# Designing a nanobody against a fish prolectin domain

The target is the C-type lectin domain of prolectin (CLEC17A) from a percomorph fish. The site is chemically mixed. Its tryptophan W89, with L38, V47 and F83 nearby, offers greasy and aromatic surface, while N39, N49, N87 and a run of serines offer hydrogen-bonding groups that lose water when covered. K31 adds a positive charge. A binder must bury the first kind of surface while satisfying the second.

Structures and binding changes alike are a computational model's predictions; none of them has been observed in an experiment.

Target sequence: METKWKDDNVTRAQWSIDQYCPKDNNRRTCKACQSGWLNSTSICYAVNNAERSYHKTWEEARENCTGKNSDLAVIVNEAQKKFTTDNSWSSSGISGYWIGLKVEDGRWKWVDGTNLTNDSWIEPPVNGRCATSLQSQGWRSVNCADKNAWICGKKALSV

Starting nanobody: QVQLVESGGALVQPGGSLRLSCAASGFTLSDALLRWYRQAPGKEREWVAGMFTFTGGTSYEDSVKGRFTISRDDARNTVYLQMNSLKPEDTAVYYCNVLDNDQYWGQGTQVTVSS

Modelled complex:
């Protein structure tokens, strides 16, 4: 039982290594984020700059991120905010990118369960509202049922 | 080895046009953010334009919007910046940047807009 448990963990670890450190001619080139994800400040971000027909509500966007072993982006400092906002480009049909911030119980709360610490970054909380990021505008409070592009985030590997 | 090489920088008169090129080698331009930055003497490097390769979505800094166009040629593995209606304040070294897991910079190409 213990050996099988350890073997299962080794198999899962090897799968993760193959996703991040693919072999090429008996050499490994390790990357901190999987292909298509952007690395900044030890966080991997997928900026899903989707066409309007593929836009999602906040909950649908969150489900998309969790299906990729991530969540909607959690942003806790100025460097993370600058990176994600600067790359939340206003392409045709995109008026915002969901981030992992939603009003719960009258407070802005991140998907990881923590509260928003800098109240100046967004309007006061209103029930039914979620946050979007957009270059040059920063964060906005919008209806969680609106359809938008979105940003997933997860910790980068140490490589 | 990943390498980005810019070219096309020149001296032009106000109102003129230039096309900058950024040739990539050591990888294919896909699933990345393609960006152009510029740095005027004594100033911080600033973002100018960007493109998501997957969707082709583009965006521009306000002062260049309508004048500059970012594009790419997949067959040549090259990113372009078409610059029209150039102004003296566009004078800078222009840098190509590619961001995915890692960030790669070119060496820069000088654009000077002067009478």

Residues are numbered sequentially along each chain, not by an antibody scheme. In the starting model, the binder's L33, R35, W47, F52 and S59 all pack against the target's W89. T55 hydrogen-bonds to N49, and the CDR3 residues D100 and N101 bond to the strand and loop around N39. This design is the first reference.

## 1. R35F/G57R

This double mutant, in CDR1 and CDR2, has sharply reduced predicted binding, so the reference stays. In the reference, the binder's R35 packs on the target's W89, and G57 lightly touches N49, W89 and S91. The model finds no reliable placement for either new side chain. One change removes a positive charge and the other adds one with much more bulk, which may disturb the fit, but the pair cannot be separated.

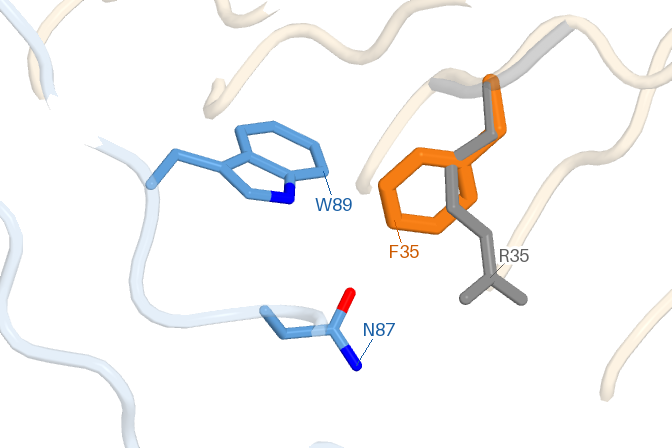
Close-up of R35F laid onto the earlier design's pose, with the old side chain gray, the new one orange and the target's N87 and W89 blue. Dashes in these pictures mark polar contacts in a single prediction; the text counts only contacts that most of the models share.

## 2. L33W

This CDR1 mutation is predicted to be strongly deleterious, and the reference is kept. The binder's L33 packs on the target's L38, N87 and W89, a contact between modest-sized greasy groups and an asparagine. Tryptophan is also hydrophobic but far larger, and its position is not modelled with confidence. As the mutation stands alone, the loss belongs to it; excess size is the likely reason.

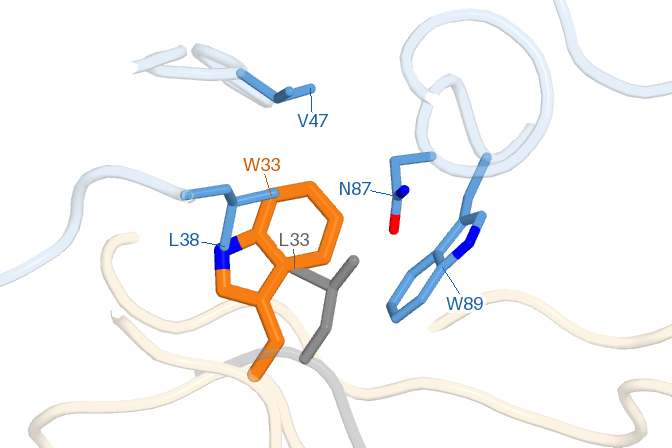
Close-up of L33W with the target's L38, V47, N87 and W89.

## 3. F52W/S59G

Predicted affinity decreases for this CDR2 pair, clearly though not drastically, and the reference does not change. The binder's F52 packs on the target's V47, N49 and W89, while S59 packs on W89. Tryptophan enlarges the first side chain and glycine deletes the second, so the pair may crowd one spot and empty another. Neither new contact is modelled reliably, and the two effects remain entangled.

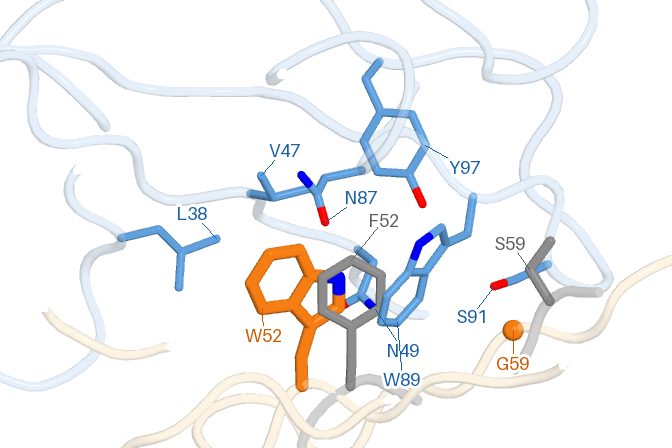
Close-up of F52W/S59G with the target's L38, V47, N49, N87, W89, S91 and Y97.

## 4. L33F/T58D

The mutant is computed to be highly unfavorable and is set aside. L33 again gives up its packing on the target's L38, N87 and W89, this time for a larger aromatic ring, while T58, which only grazes S90 and S91, becomes a negatively charged aspartate. Neither replacement settles into a trustworthy pose. Added bulk at 33 is a plausible cause, but the new charge at 58 could contribute.

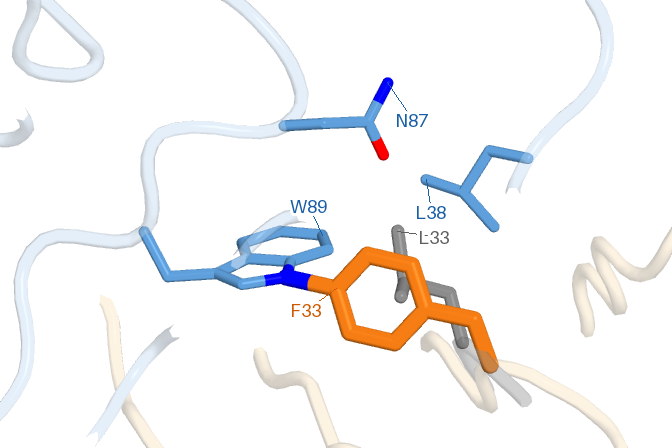
Close-up of L33F with the target's L38, N87 and W89.

## 5. D31E/F54I

Predicted binding is improved, and this mutant becomes the reference. In CDR1, the binder's D31 packs on the target's G36; E31 keeps the negative charge on a longer side chain and hydrogen-bonds to S35 instead. In CDR2, residue 54 has no steady target contact as either phenylalanine or isoleucine. The new polar contact may therefore account for the gain, though a contribution from F54I cannot be excluded.

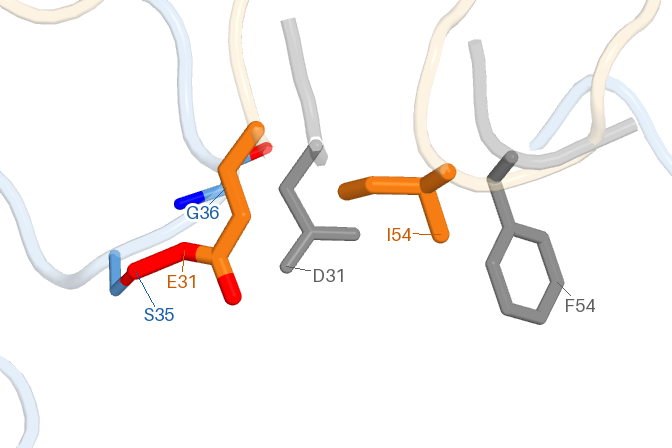
Close-up of D31E/F54I with the target's S35 and G36.

## 6. N101Y

This CDR3 mutation is predicted to destabilize the complex severely, so E31 and I54 stay in an otherwise unchanged reference. The binder's N101 is heavily used: it packs on the target's K31 and C33, its side chain hydrogen-bonds to the backbone of A32 and C33, and its own backbone bonds to N39. Tyrosine has no confident placement here. It is much bulkier and lacks the amide group, which probably costs the side chain's polar contacts.

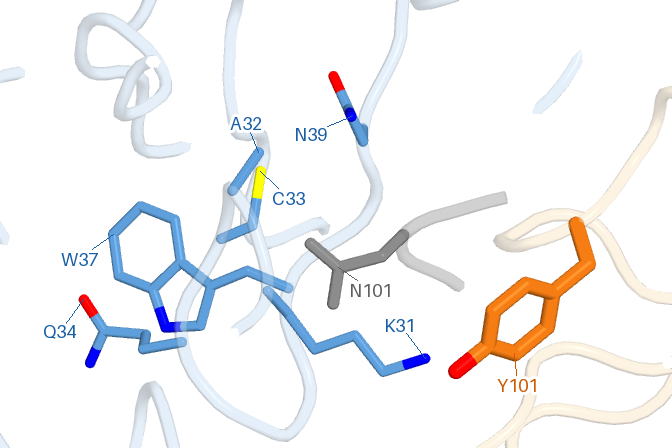
Close-up of N101Y laid onto the earlier design's pose, with the target's K31, A32, C33, Q34, W37 and N39.

## 7. L33T/D100Q

Predicted affinity decreases greatly, and the reference stands. Threonine at 33 is smaller and more polar than the leucine that packs on the target's L38, N87 and W89. At 100, in CDR3, the aspartate meets N39 backbone to backbone, and glutamine exchanges its charge for a longer neutral side chain. Neither new residue is placed with confidence. Weaker hydrophobic packing at 33 could explain part of the loss, but the mutant does not isolate it.

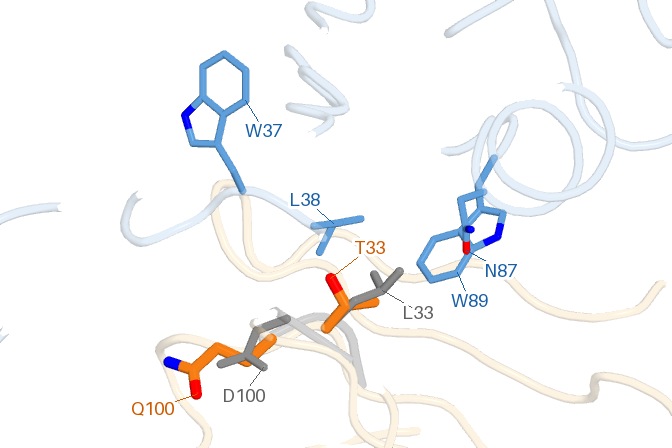
Close-up of L33T/D100Q laid onto the earlier design's pose, with the target's W37, L38, N87 and W89.

## 8. L33F/F52L

The pair is predicted to be strongly deleterious and is not carried forward. It moves the aromatic ring from CDR2 to CDR1: phenylalanine replaces L33 beside the target's L38, N87 and W89, and leucine replaces F52 beside V47, N49 and W89. The modelled interface gives no dependable view of either. Both positions remain hydrophobic, so greasiness alone does not seem to be enough; size and shape probably matter too.

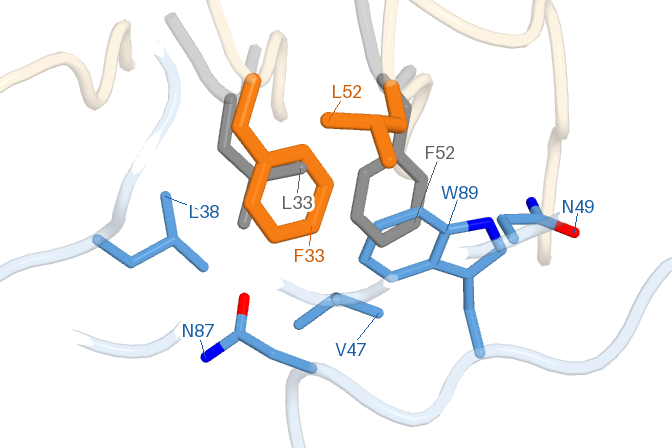
Close-up of L33F/F52L with the target's L38, V47, N49, N87 and W89.

## 9. G50Q/G57Y

Predicted binding is sharply reduced, leaving the reference in place. Both mutations replace CDR2 glycines that make only light contact, G50 with the target's W89 and G57 with N49 and S91. Glutamine and tyrosine put substantial side chains where there were none, and neither gets a reliable pose. Crowding is the simplest inference, without showing which glycine matters more.

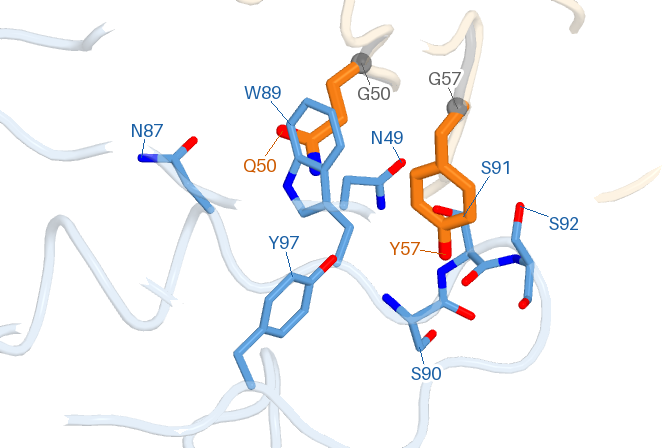
Close-up of G50Q/G57Y laid onto the earlier design's pose, with the target's N49, N87, W89, S90, S91, S92 and Y97.

## 10. D100G

This single CDR3 mutation is computed to be highly favorable, and the mutant becomes the reference. The backbone-to-backbone hydrogen bond between the binder's residue 100 and the target's N39 survives the loss of the aspartate side chain. Elsewhere, the binder's S59 gains a hydrogen bond to the backbone of S90. Removing a charged side chain that has no listed contact of its own may relieve a cost, but the contacts only partly explain so large a gain.

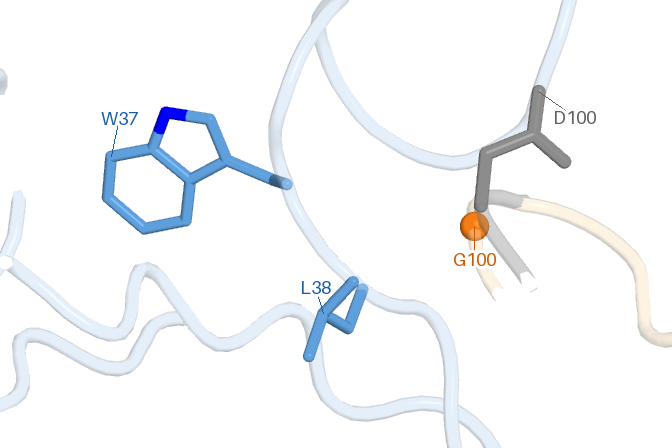
Close-up of D100G with the target's W37 and L38.

## 11. L33P/F52H

The mutant is predicted to destabilize the complex strongly, so the reference, now with G100, is retained. Proline replaces the leucine that packs on the target's L38, N87 and W89, and histidine replaces the phenylalanine on V47, N49 and W89. The model commits to neither new contact. Proline restricts the backbone and histidine is more polar than phenylalanine, so either could harm this packing.

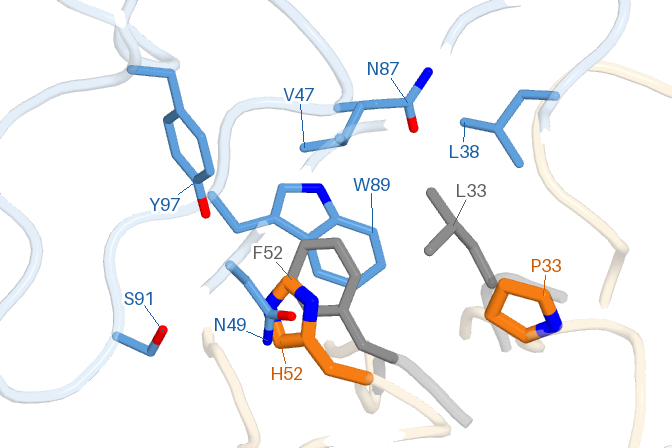
Close-up of L33P/F52H laid onto the earlier design's pose, with the target's L38, V47, N49, N87, W89, S91 and Y97.

## 12. S59D/D102N

Predicted affinity decreases greatly, and the mutant is dropped. D59 still packs on the target's W89 and even adds contacts with S91, including a hydrogen bond to its backbone. In CDR3, however, D102 forms a salt bridge with K31, and neutral N102 has no steady contact. The binder's W47 also loses its packing on Q135. The lost charge pairing may contribute, but the harm cannot be assigned to one mutation.

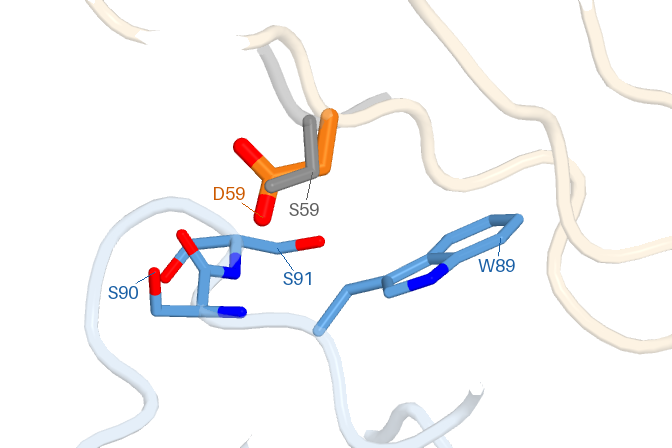
Close-up of S59D with the target's W89, S90 and S91.

## 13. L33N/L34V

This CDR1 pair is predicted to be strongly deleterious, and the reference is unchanged. N33 still packs on the target's L38 and W89 but loses N87, while residue 34 touches W89 lightly before and after. The binder's E31 also stops packing on S35. Putting a polar amide against greasy L38 and W89 is a likely penalty, although L34V is not tested separately.

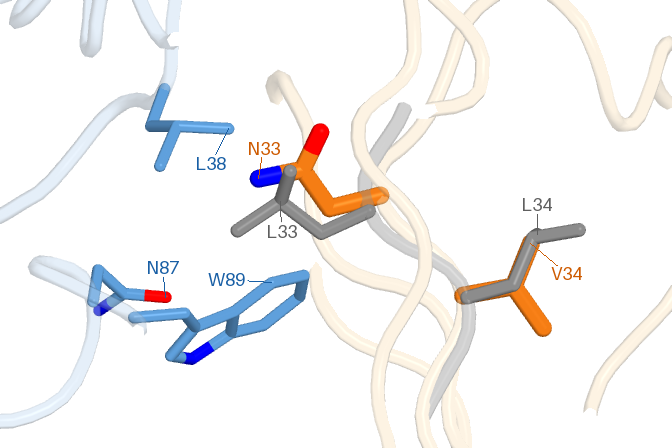
Close-up of L33N/L34V with the target's L38, N87 and W89.

## 14. F52Y

Predicted binding is reduced, a plain loss rather than a severe one, and F52 remains in the reference. Y52 keeps the packing on the target's V47, N49 and W89 and adds a hydrogen bond to the backbone of N87. Yet its neighbors suffer: L33 no longer packs on N87, and R35 loses both its hydrogen bond to N87 and its packing on W89. The new polar contact apparently does not repay those losses.

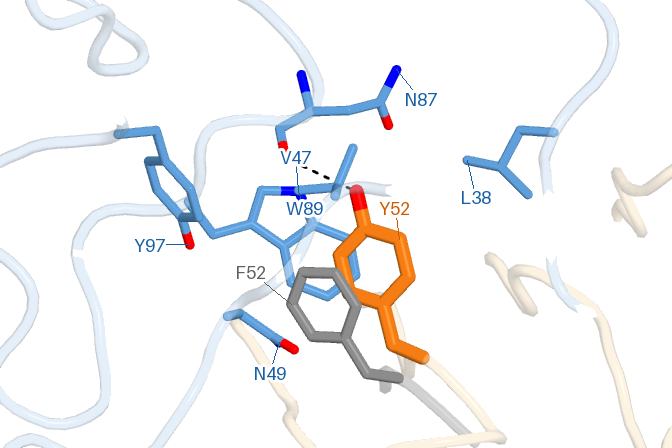
Close-up of F52Y with the target's L38, V47, N49, N87, W89 and Y97.

## 15. T55Y/S59L

The mutant is computed to be highly unfavorable, and the reference holds. In CDR2, the binder's T55 hydrogen-bonds to and packs on the target's N49; S59 packs on W89 and hydrogen-bonds to the backbone of S90. Neither replacement has a confident pose. Tyrosine is much larger than threonine, and leucine cannot make a side-chain hydrogen bond, so lost polar contacts are a reasonable but unseparated explanation.

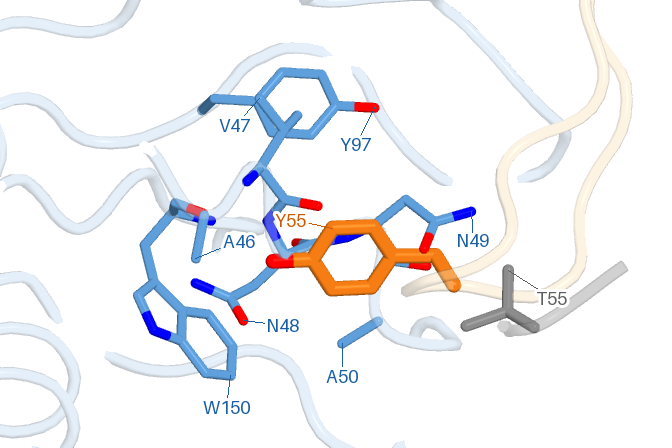
Close-up of T55Y laid onto the earlier design's pose, with the target's A46, V47, N48, N49, A50, Y97 and W150.

## 16. G100L

This CDR3 mutation sharply reduces predicted binding, and glycine stays in the reference. G100 meets the target's N39 through a backbone-to-backbone hydrogen bond; the model cannot place L100 reliably. Leucine adds a sizeable greasy side chain where the reference has none. Since this is a single change, the loss is its own, and bulk is the likeliest reason.

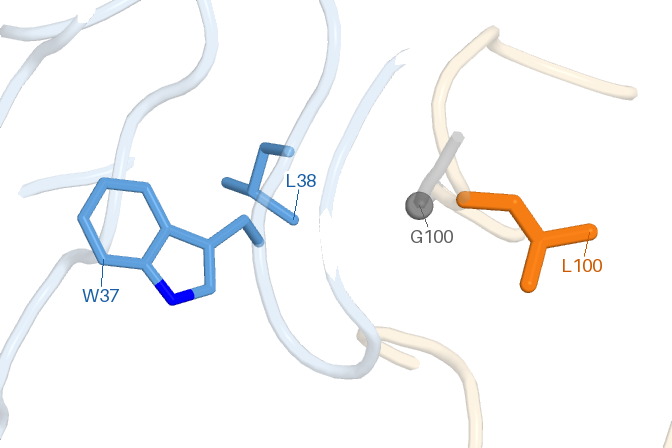
Close-up of G100L laid onto the earlier design's pose, with the target's W37 and L38.

## 17. F52Y/T53P

Predicted binding is improved, and this CDR2 mutant becomes the reference. Y52 packs on the target's V47, N49 and W89, and hydrogen-bonds to Y97 and to the backbone of N87 and W89. P53 packs on G36, where T53 has no steady contact. Some contacts disappear: E31 with S35, L99 with L38, and the D102 salt bridge with K31. Because F52Y alone is predicted to be harmful, the benefit depends on adding T53P; proline's rigidity may help the loop suit tyrosine.

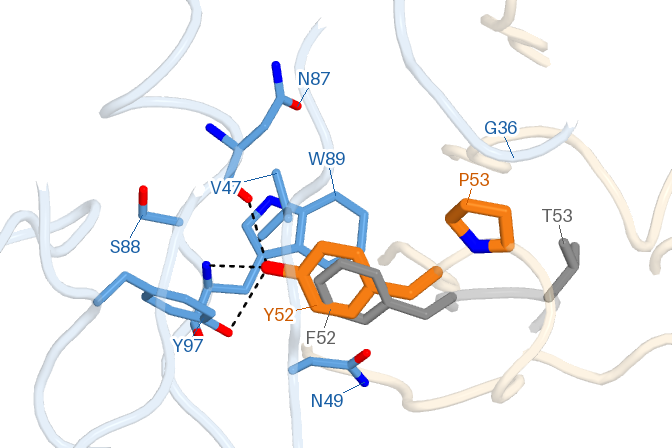
Close-up of F52Y/T53P with the target's G36, V47, N49, N87, S88, W89 and Y97.

## 18. L33I/N101Q

The pair is predicted to be strongly deleterious, so the reference keeps L33 and N101. I33 retains packing on the target's L38, N87 and W89. Q101 still packs on K31 and C33, but its side chain now bonds to the backbone of C33 and W37 rather than A32 and C33, and its backbone bond to N39 is gone. P53 also leaves G36. Glutamine's extra length may upset this network, though L33I could add to the harm.

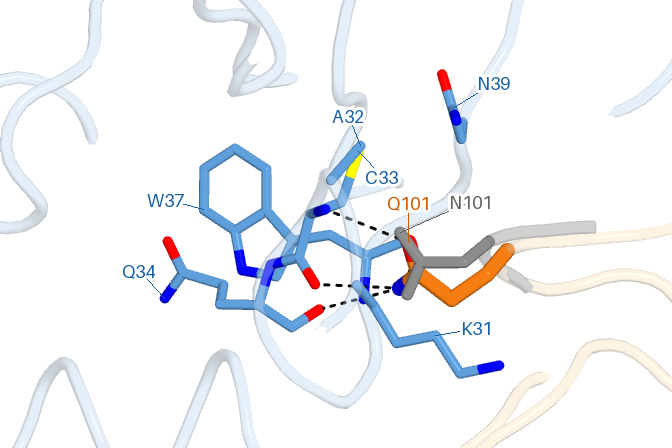
Close-up of N101Q with the target's K31, A32, C33, Q34, W37 and N39.

## The best design and what this target wants

The best predicted design is the mutant from trial 17, which carries D31E, F52Y, T53P, F54I and D100G. Its predicted affinity is far above that of the start.

Final nanobody: QVQLVESGGALVQPGGSLRLSCAASGFTLSEALLRWYRQAPGKEREWVAGMYPITGGTSYEDSVKGRFTISRDDARNTVYLQMNSLKPEDTAVYYCNVLGNDQYWGQGTQVTVSS

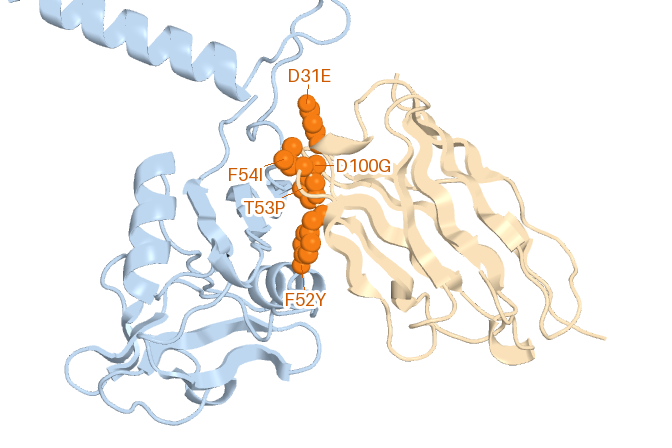
The whole final complex, with the target pale blue, the binder pale orange and the side chains that differ from the start shown as orange spheres.

The predictions favor a compact hydrophobic center around the target's W89. At binder position 33, leucine is the best residue tried. Tryptophan fails by itself, while phenylalanine, threonine, proline, asparagine and isoleucine fail only in combinations, so their individual costs are uncertain. Position 52 favors an aromatic ring, but context decides which: phenylalanine beats tyrosine beside T53, whereas tyrosine with P53 beats both. R35 and W47 also cover W89; W47 is never varied, and R35 only once, in a pair.

Around that center, the predictions favor small polar side chains that meet the target's exposed polar groups. T55 serves N49 and S59 serves the backbone of S90, though their replacements are tested only in pairs. N101 looks especially demanding: tyrosine is harmful alone, and glutamine does poorly alongside L33I. Position 100 favors glycine, which keeps the backbone bond to N39; aspartate and leucine are each predicted to be much worse.

What to avoid, on these predictions, is bulk at 33 or 100 and, more tentatively, large side chains in place of G50 and G57. Glutamate at 31 comes with a gain, but its partner mutation shares the credit. The D102 salt bridge with K31 is a less certain need, since the best design lacks it. A new hydrogen bond is no guarantee either: F52Y gains one and still loses predicted affinity until its neighbor changes too.